# Fitting a nanobody to a mite D-dopachrome decarboxylase

A surface that mixes charged side chains, leucines and exposed loop backbone poses an awkward chemical problem. Covering its greasy parts also strips water from the polar groups beside them, and that costs energy unless they find new partners. This was the problem at a site of helices and loops on D-dopachrome decarboxylase from Dermanyssoidea.

The target sequence: MPLCVLRTNLRHSAFGEDFHRLFSKCVADALNKPHEKVTVVLENEANMSRGGSKESTVWLTIESVGVFSAEKNKQISQTLRAHLRNLILVPENRVVITLRDLPKDELV

The starting nanobody: QVQLVESGGGLVRTGGSLRLSCAASGSISGFNMLKWYRQAPGLQREWIATIYKNFPNTYASSVEGRFTGSRENEETVYLYLNNLEPEDTAVYYCEVFDARRNDDYWGQGTQVTVSS

The two are predicted to dock like this:
Amino acid sequence: MPLCVLRTNLRHSAFGEDFHRLFSKCVADALNKPHEKVTVVLENEANMSRGGSKESTVWLTIESVGVFSAEKNKQISQTLRAHLRNLILVPENRVVITLRDLPKDELV
Amino acid sequence: QVQLVESGGGLVRTGGSLRLSCAASGSISGFNMLKWYRQAPGLQREWIATIYKNFPNTYASSVEGRFTGSRENEETVYLYLNNLEPEDTAVYYCEVFDARRNDDYWGQGTQVTVSS
């Protein structure tokens, strides 16, 4: 069950009204998981910076059981970045993605 | 900086069709999406469609199947309004968001009036 938190300093209007549905499908595709198992939290208008700059920034955290590894994570990240580029326009060097493998017994 | 101008509104009978356009003063190729909204008198502005650059368009349930958007070129987007009903009477606006500036750009609106 993928758990997604997208944190950004972008305004709400930077996102399409169907963003939750569309992004959930993108995550399901990237992780090869059922769409109905994806949870998305959007935290927009955050007070955040990167490299000392408050320019537009996205920090995406995904937690899931049994999909992340050093071998898989590069491809997963590339797929997620391609999807994000289609849904929101933020410079690539200001998109941070963290992927966390969850132990099965920690997802109750 | 971009300026947007909507056009194509007018008076049409129930069941009729119109084509709205949103023309930009500069290129819109740098924006990943263009949104259409409408506002009827005394009501809040309602989202109706998002026209993506590289993704399938999405629509509010109230207009899905009747309204279709398309990107014509780097400066112009259309919204085709079909099978219009009196409830579609509103001022129609287009909007783009510039992520680099964290700013919205809005058009002035175009009036659509649907008579019985």

All structures and outcomes here were computed predictions, with nothing measured at the bench. Numbering runs sequentially along each chain and follows no antibody scheme. At each step, a script made one or more swaps in the current lead, the best nanobody up to that point.

## CDR3 and CDR2 across the loops and helices

The first step combined p.Gly30Asp in CDR1 with p.Phe97Trp and p.Asn102Met in CDR3, and it ranked worse than the starting design. Asn102 had hydrogen-bonded to the backbone of target Asn9 and Arg11, whereas methionine, lacking an amide, only brushed that loop. Trp97 kept most of the phenylalanine's contacts but lost target Leu10, and position 30 remained peripheral. The binder's Ala99 also lost its backbone bond to target Ser56. The missing hydrogen bonds were a plausible cause, although no single swap could be blamed.

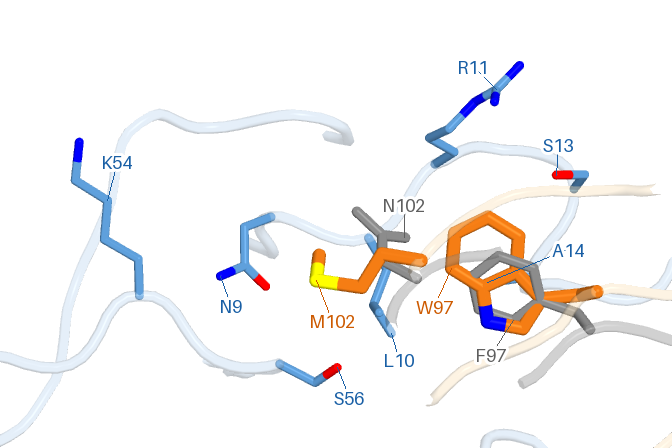
The swaps p.Phe97Trp and p.Asn102Met near target Asn9, Leu10, Arg11 and Ser13, with old side chains in gray, new ones in orange and target residues in blue. The close-ups each come from a single predicted structure, whose polar contacts are dashed; only those that persist from model to model count as bonds in the text.

Again from the starting design, p.Tyr52Val in CDR2 was predicted to impair binding severely. The tyrosine had rested against Leu22 on a target helix. A short, branched valine probably could not span that distance, but its placement was too uncertain to interpret.

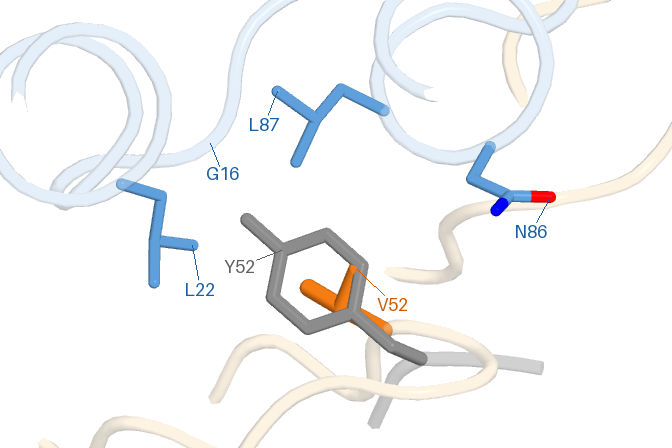
Position 52 with p.Tyr52Val, alongside target Gly16, Leu22, Asn86 and Leu87.

The CDR3 swap p.Ala99Val ranked better and became the current lead. Alanine had offered only a backbone hydrogen bond to target Ser56. Valine preserved it while reaching target Leu10, Leu89 and Val90, so the gain probably came from covering these hydrophobic loop residues. Elsewhere, the binder's Thr58 acquired a hydrogen bond to target Asp18.

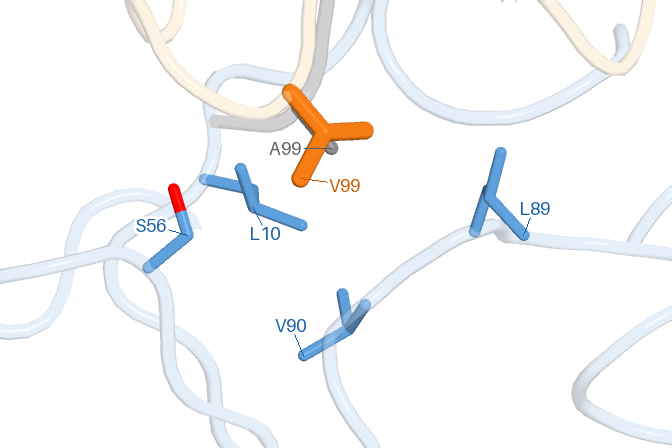
The swap p.Ala99Val among target Leu10, Ser56, Leu89 and Val90.

## CDR1 and the end of CDR3

Next came p.Gly30Ala, p.Asn32Arg and p.Met33Lys in CDR1, together with p.Asp104Glu in CDR3. The result was expected to be a stronger binder, and all four were carried forward. Met33 had lain along target residues Ala14 to Gly16; lysine instead bonded to the backbone of Ala14 and Leu87 and leaned on Leu89. Exposed carbonyls are natural partners for its amino group. Position 32 traded a bond to the backbone of target Leu87 for one to Asn86, although the arginine came close to the like charge of target Arg85. Glu104 kept the bond to target Ser13 and added packing there, while Ala30 made no lasting contact. The binder's Asn54 also gained a backbone bond to target Asn86. The credit belonged to the group.

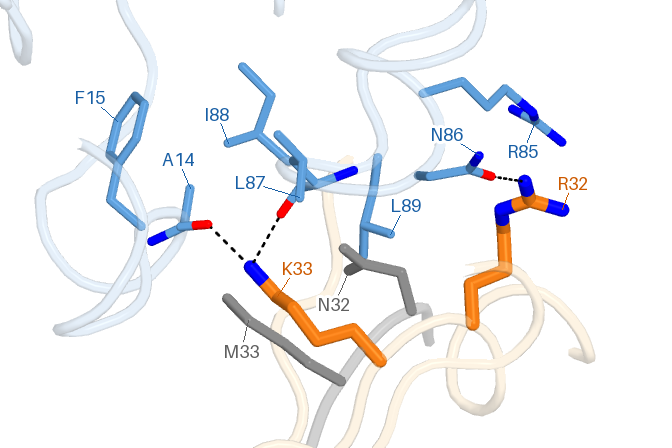
The swaps p.Met33Lys and p.Asn32Arg with target Ala14, Phe15 and the stretch from Arg85 to Leu89.

Changing one of those positions again, p.Glu104Leu gave what was expected to be a weaker binder. Leucine still touched target Ser13 but could not hydrogen-bond to it, and the binder's Lys35 lost its bond to that serine's backbone. This spot seemed to need a polar partner, and Glu104 stayed.

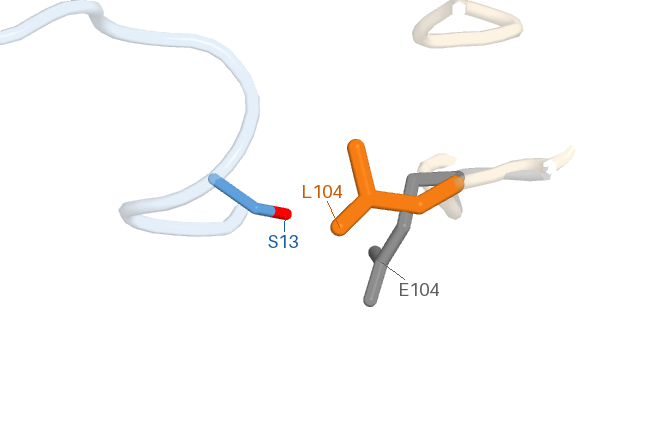
The swap p.Glu104Leu beside target Ser13.

## CDR2 near target Asn86, and the neighbouring loops

In CDR2, p.Phe55Ile was predicted to improve binding and joined the current lead. The phenylalanine had contacted target Leu22, Cys26, Asn86 and Leu87, whereas isoleucine retained only Asn86. The backbone bond from binder Asn54 to that residue disappeared too. The contacts did not explain the improvement.

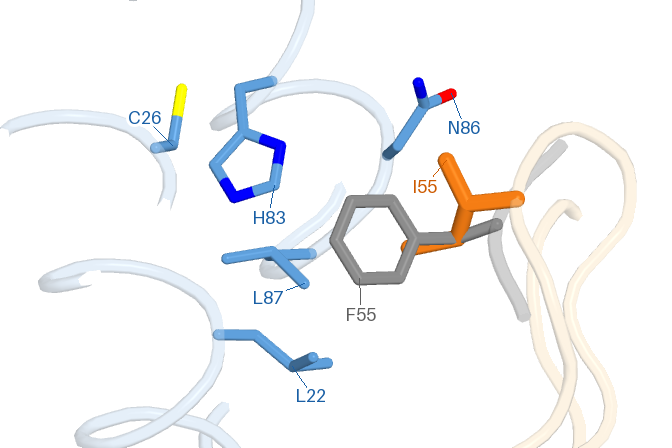
Target Leu22, Cys26, Asn86 and Leu87 around p.Phe55Ile.

At the same position, p.Ile55Asn ranked worse and was set aside. Asparagine gave up the packing against target Asn86 and merely grazed Leu22 and Leu87. A small polar amide may have been a poor match for those leucines, though the phenylalanine result showed that more hydrophobic bulk was not automatically better.

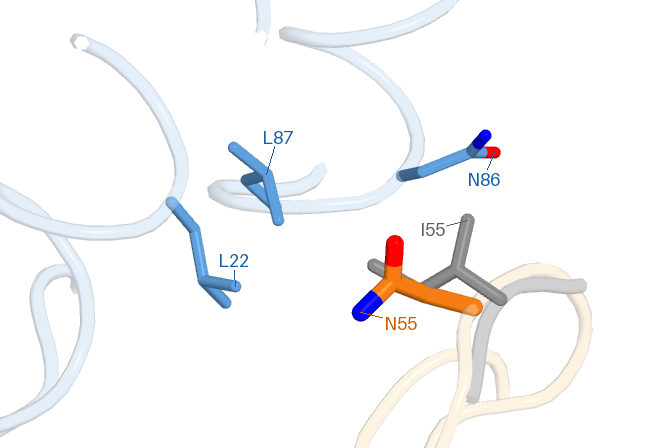
The swap p.Ile55Asn with target Leu22, Asn86 and Leu87.

Over in CDR3, p.Asn102Gln ranked far worse than the current lead. Asparagine had bonded to the backbone of target Asn9 and Arg11 while nestling against Leu10 and Arg11. Glutamine carries the same amide on a chain one carbon longer, and it bonded instead to target Ser56 and the backbone of Lys54. The new bonds apparently could not replace the old ones. As with the earlier methionine, a longer side chain had lost its hold on the loop, suggesting that reach mattered here.

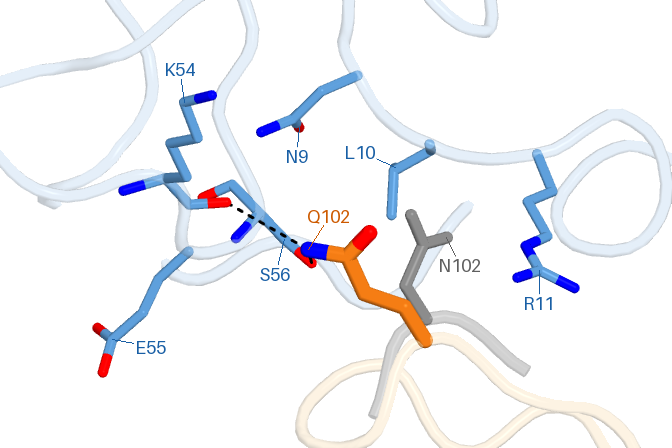
The swap p.Asn102Gln with target segments Asn9 to Arg11 and Lys54 to Ser56.

The following step brought together p.Ser29Glu and p.Leu34Val in CDR1 and p.Ile55Asn in CDR2. It was predicted to improve binding, and all three entered the current lead. Ser29 had made no stable contact, but glutamate formed a salt bridge with target Arg85. Position 34 had no steady contact before or after, and Asn55 again exchanged target Asn86 for glancing contacts with Leu22 and Leu87. Binder Asn54 regained its bond to target Asn86, while binder Arg32 let go of Asn86 and Leu89.

Because Asn55 alone had ranked worse, the CDR1 pair evidently more than compensated. The salt bridge was the most visible explanation, but an indirect contribution from Val34 could not be excluded.

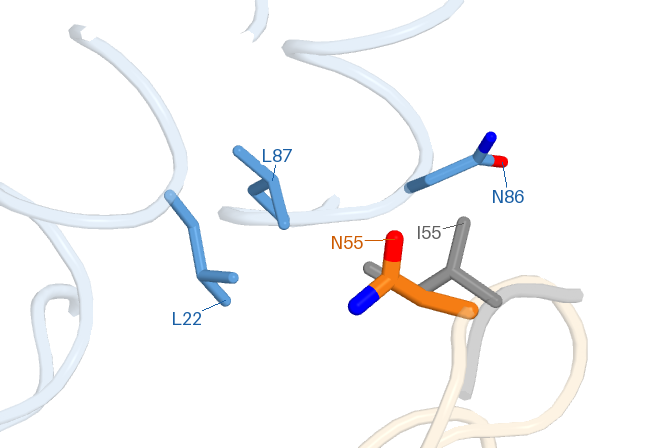
The p.Ile55Asn swap from this combination, near target Leu22, Asn86 and Leu87.

## Along the target from Leu10 to Leu22

With p.Thr58Tyr in CDR2, the nanobody was expected to be a much weaker binder. Threonine had hydrogen-bonded to target Asp18 and fitted against both Asp18 and Leu22. Tyrosine lay against Asp18 and Arg21, losing the bond and the leucine contact, and binder Asn54 lost its bond to target Asn86. The ring probably carried the hydroxyl too far out to do the same job.

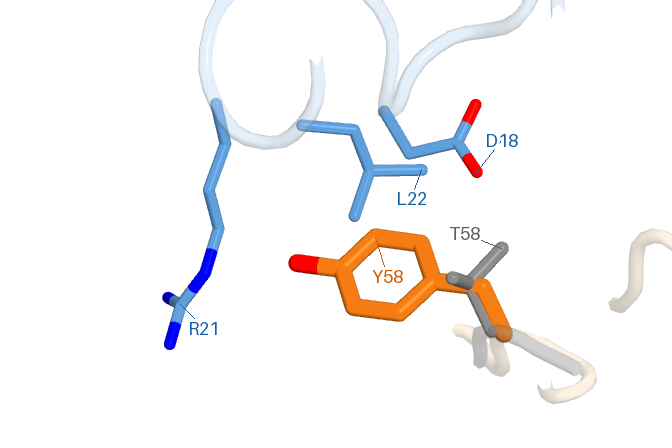
The swap p.Thr58Tyr beside target Asp18, Arg21 and Leu22.

The CDR3 swap p.Phe97Leu was predicted to impair binding greatly. Phenylalanine had spread across target Leu10, Arg11, Ser13 and Ala14, of which leucine reached only Arg11 and Ala14. Among other shifts, the salt bridge between binder Asp103 and target Arg11 was lost. Hydrophobicity alone seemed insufficient without the ring's broad, flat face.

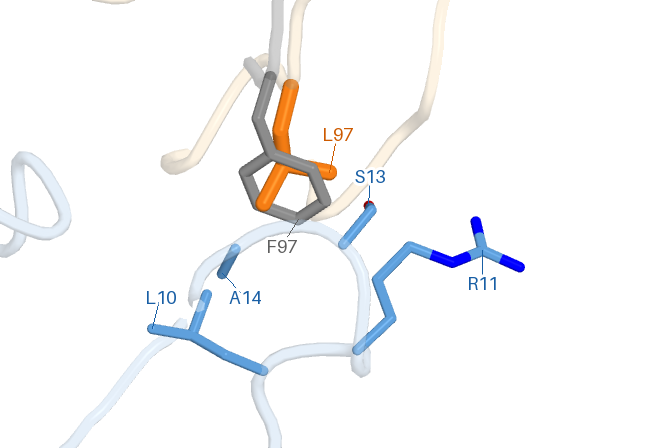
Target Leu10, Arg11, Ser13 and Ala14 around p.Phe97Leu.

In CDR1, p.Lys35Arg left predicted binding essentially unchanged, and lysine was retained. It had bonded to the backbone of target Ser13 and Phe15, while arginine bonded only to that of Ser13. Either positive side chain appeared able to serve the exposed carbonyls here.

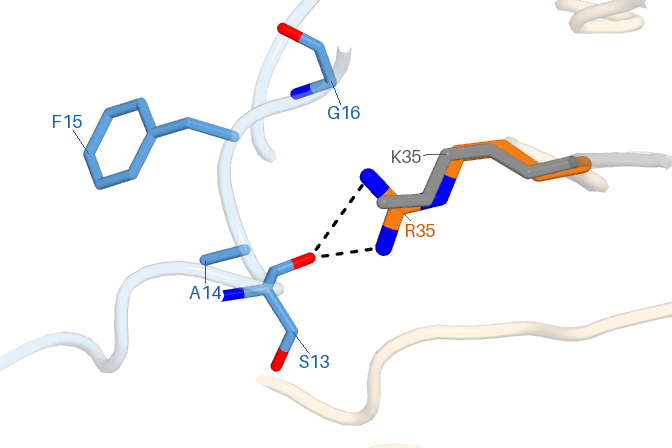
The swap p.Lys35Arg along target Ser13 to Gly16.

## CDR1 and CDR2 against the helices

A design carrying p.Glu29Ala, p.Ala30Gly and p.Arg32Asn in CDR1, plus p.Thr58Ser in CDR2, ranked worse. The salt bridge from Glu29 to target Arg85 vanished, as did the contact from Arg32, leaving all three CDR1 positions just skimming target Leu89. Ser58 still bonded to target Asp18 but, without threonine's methyl group, lost Leu22. Losses in either region could have accounted for the result.

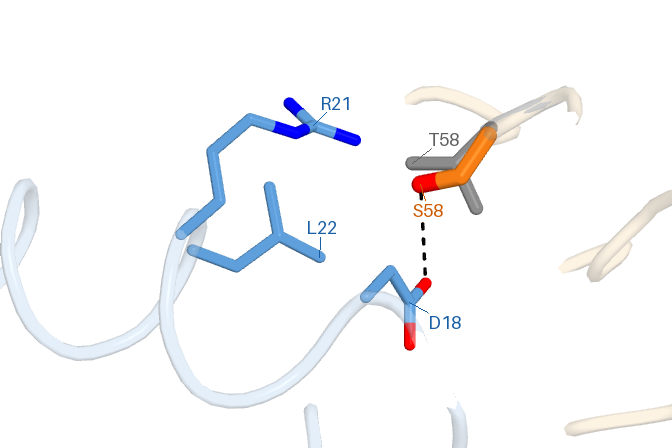
The p.Thr58Ser swap with target Asp18, Arg21 and Leu22.

On its own, p.Thr58Asn was predicted to impair binding. Asparagine stayed against target Asp18, but its hydrogen bond went to Arg21 and the Leu22 contact was gone. Simply being polar did not seem enough to stand in for threonine.

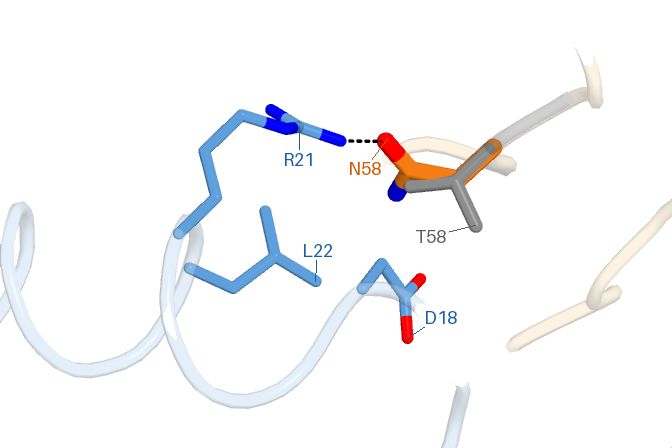
Target Asp18, Arg21 and Leu22 beside p.Thr58Asn.

Nearby in CDR2, p.Tyr52Leu ranked far worse. In the current lead, tyrosine bonded to target Asp18 and sat against Leu22 and Leu87. Leucine managed only a faint contact with target Asn86, and binder Asn54 lost its backbone bond there. Together with the valine result, this suggested a need for tyrosine's reach, ring or hydroxyl, without separating those features.

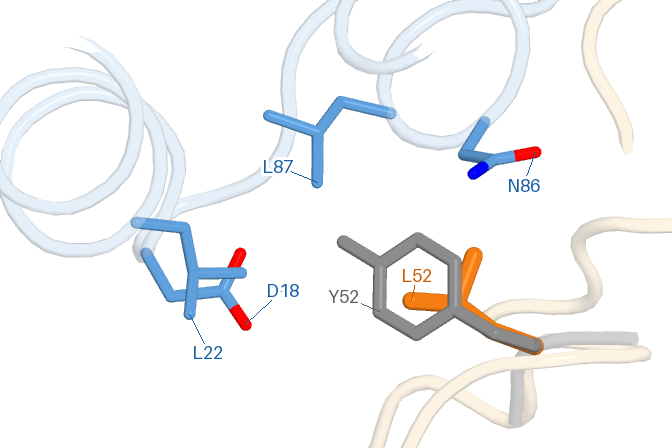
The swap p.Tyr52Leu among target Asp18, Leu22, Asn86 and Leu87.

The CDR1 swap p.Arg32Tyr ranked about level with the current lead and was not adopted. Arginine had touched target Arg85 despite their shared charge, whereas tyrosine settled against Leu89. The exchange may have balanced out, or this position may have contributed little.

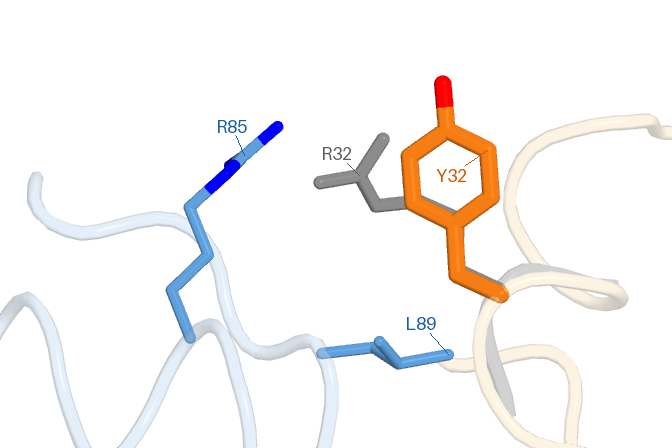
The swap p.Arg32Tyr with target Arg85 and Leu89.

## The patches around target Ser13 and Asp18

Combining p.Ala30Ile in CDR1 with p.Glu95Gly and p.Phe97Trp in CDR3 produced what was expected to be a far weaker binder. Position 30 remained marginal, and Gly95 lost the glutamate's slight contact with target Ser13. Tryptophan kept all of the phenylalanine's partners and added target Leu89. Binder Asn102 gained a backbone bond to target Arg11, but binder Glu104 lost its bond to Ser13. These changes hardly explained so large a drop. Glycine might have loosened the base of CDR3, or the larger ring might have fitted poorly, but neither swap was tested alone.

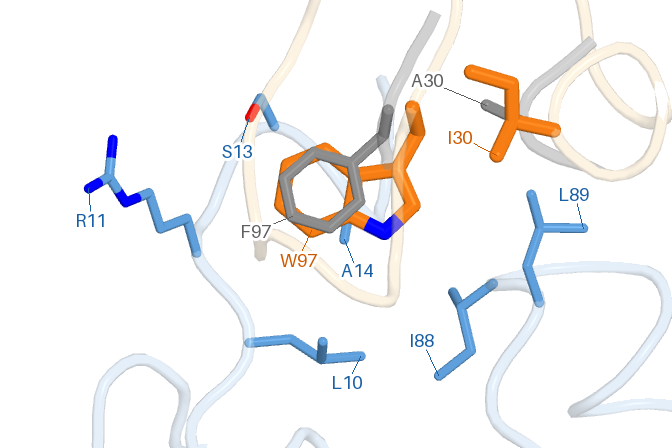
The swaps p.Phe97Trp and p.Ala30Ile with target Leu10, Arg11, Ser13, Ala14 and Leu89.

Back in CDR2, p.Thr58Leu ranked worse. Leucine preserved the packing against target Asp18 and Leu22 but had no hydroxyl for the aspartate. Binder Tyr52 also lost its bond to Asp18 and its contact with Leu22. Of the residues tried at position 58, only threonine had both bonded to Asp18 and touched Leu22, which probably explained its advantage.

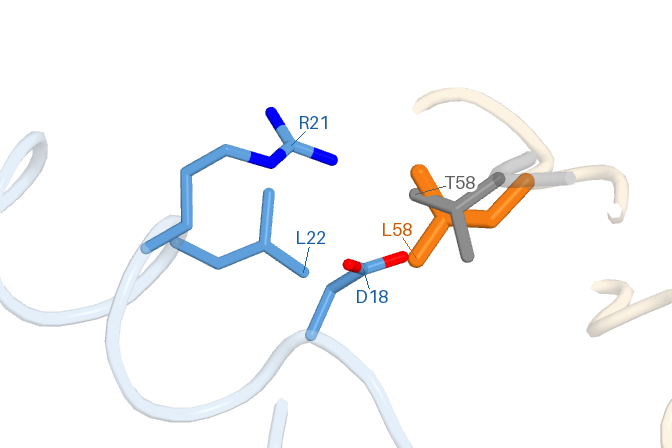
The swap p.Thr58Leu next to target Asp18, Arg21 and Leu22.

## The interface as a whole

The best design overall was the one reached in the ninth step. It carried p.Ser29Glu, p.Gly30Ala, p.Asn32Arg, p.Met33Lys, p.Leu34Val, p.Phe55Asn, p.Ala99Val and p.Asp104Glu. It ranked far better than the starting nanobody, and its interface was predicted with confidence.

Its sequence: QVQLVESGGGLVRTGGSLRLSCAASGSIEAFRKVKWYRQAPGLQREWIATIYKNNPNTYASSVEGRFTGSRENEETVYLYLNNLEPEDTAVYYCEVFDVRRNDEYWGQGTQVTVSS

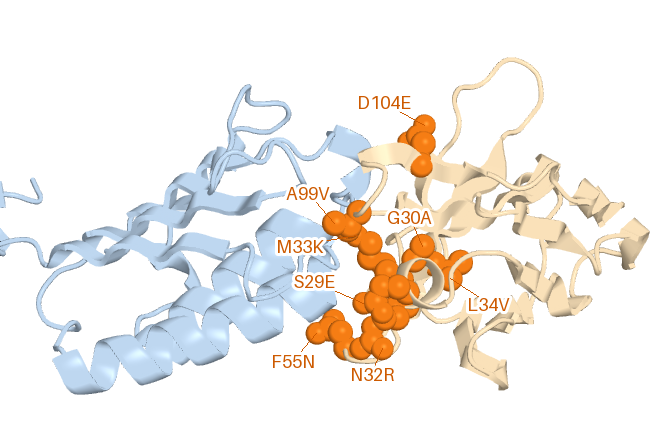
The whole final complex, with the target in pale blue, the binder in pale orange and side chains that differ from the start as orange spheres.

The predictions favored keeping a core that the nanobody had from the outset. In CDR3, that meant a phenylalanine ring at 97 across target Leu10, Arg11, Ser13 and Ala14, and the short amide of Asn102 against the loop backbone. In CDR2, it meant Tyr52 and Thr58, each offering a hydroxyl to target Asp18 and a nonpolar surface to Leu22.

Around this core, they favored a compact hydrophobic valine at 99, near target Leu89, and a hydrogen-bond acceptor at 104 for target Ser13. Lysine and arginine did about equally well at 35, as did arginine and tyrosine at 32. Lys33 facing the target's backbone and Glu29 facing target Arg85 looked useful, though both arrived with other swaps. At 55, direct comparisons favored isoleucine, even though the best design carried asparagine.

The changes to avoid, according to these predictions, were aliphatic replacements for the rings at 52 and 97, a longer side chain at 102, and swaps that sacrificed the hydrogen bonds to target Asp18 or Ser13.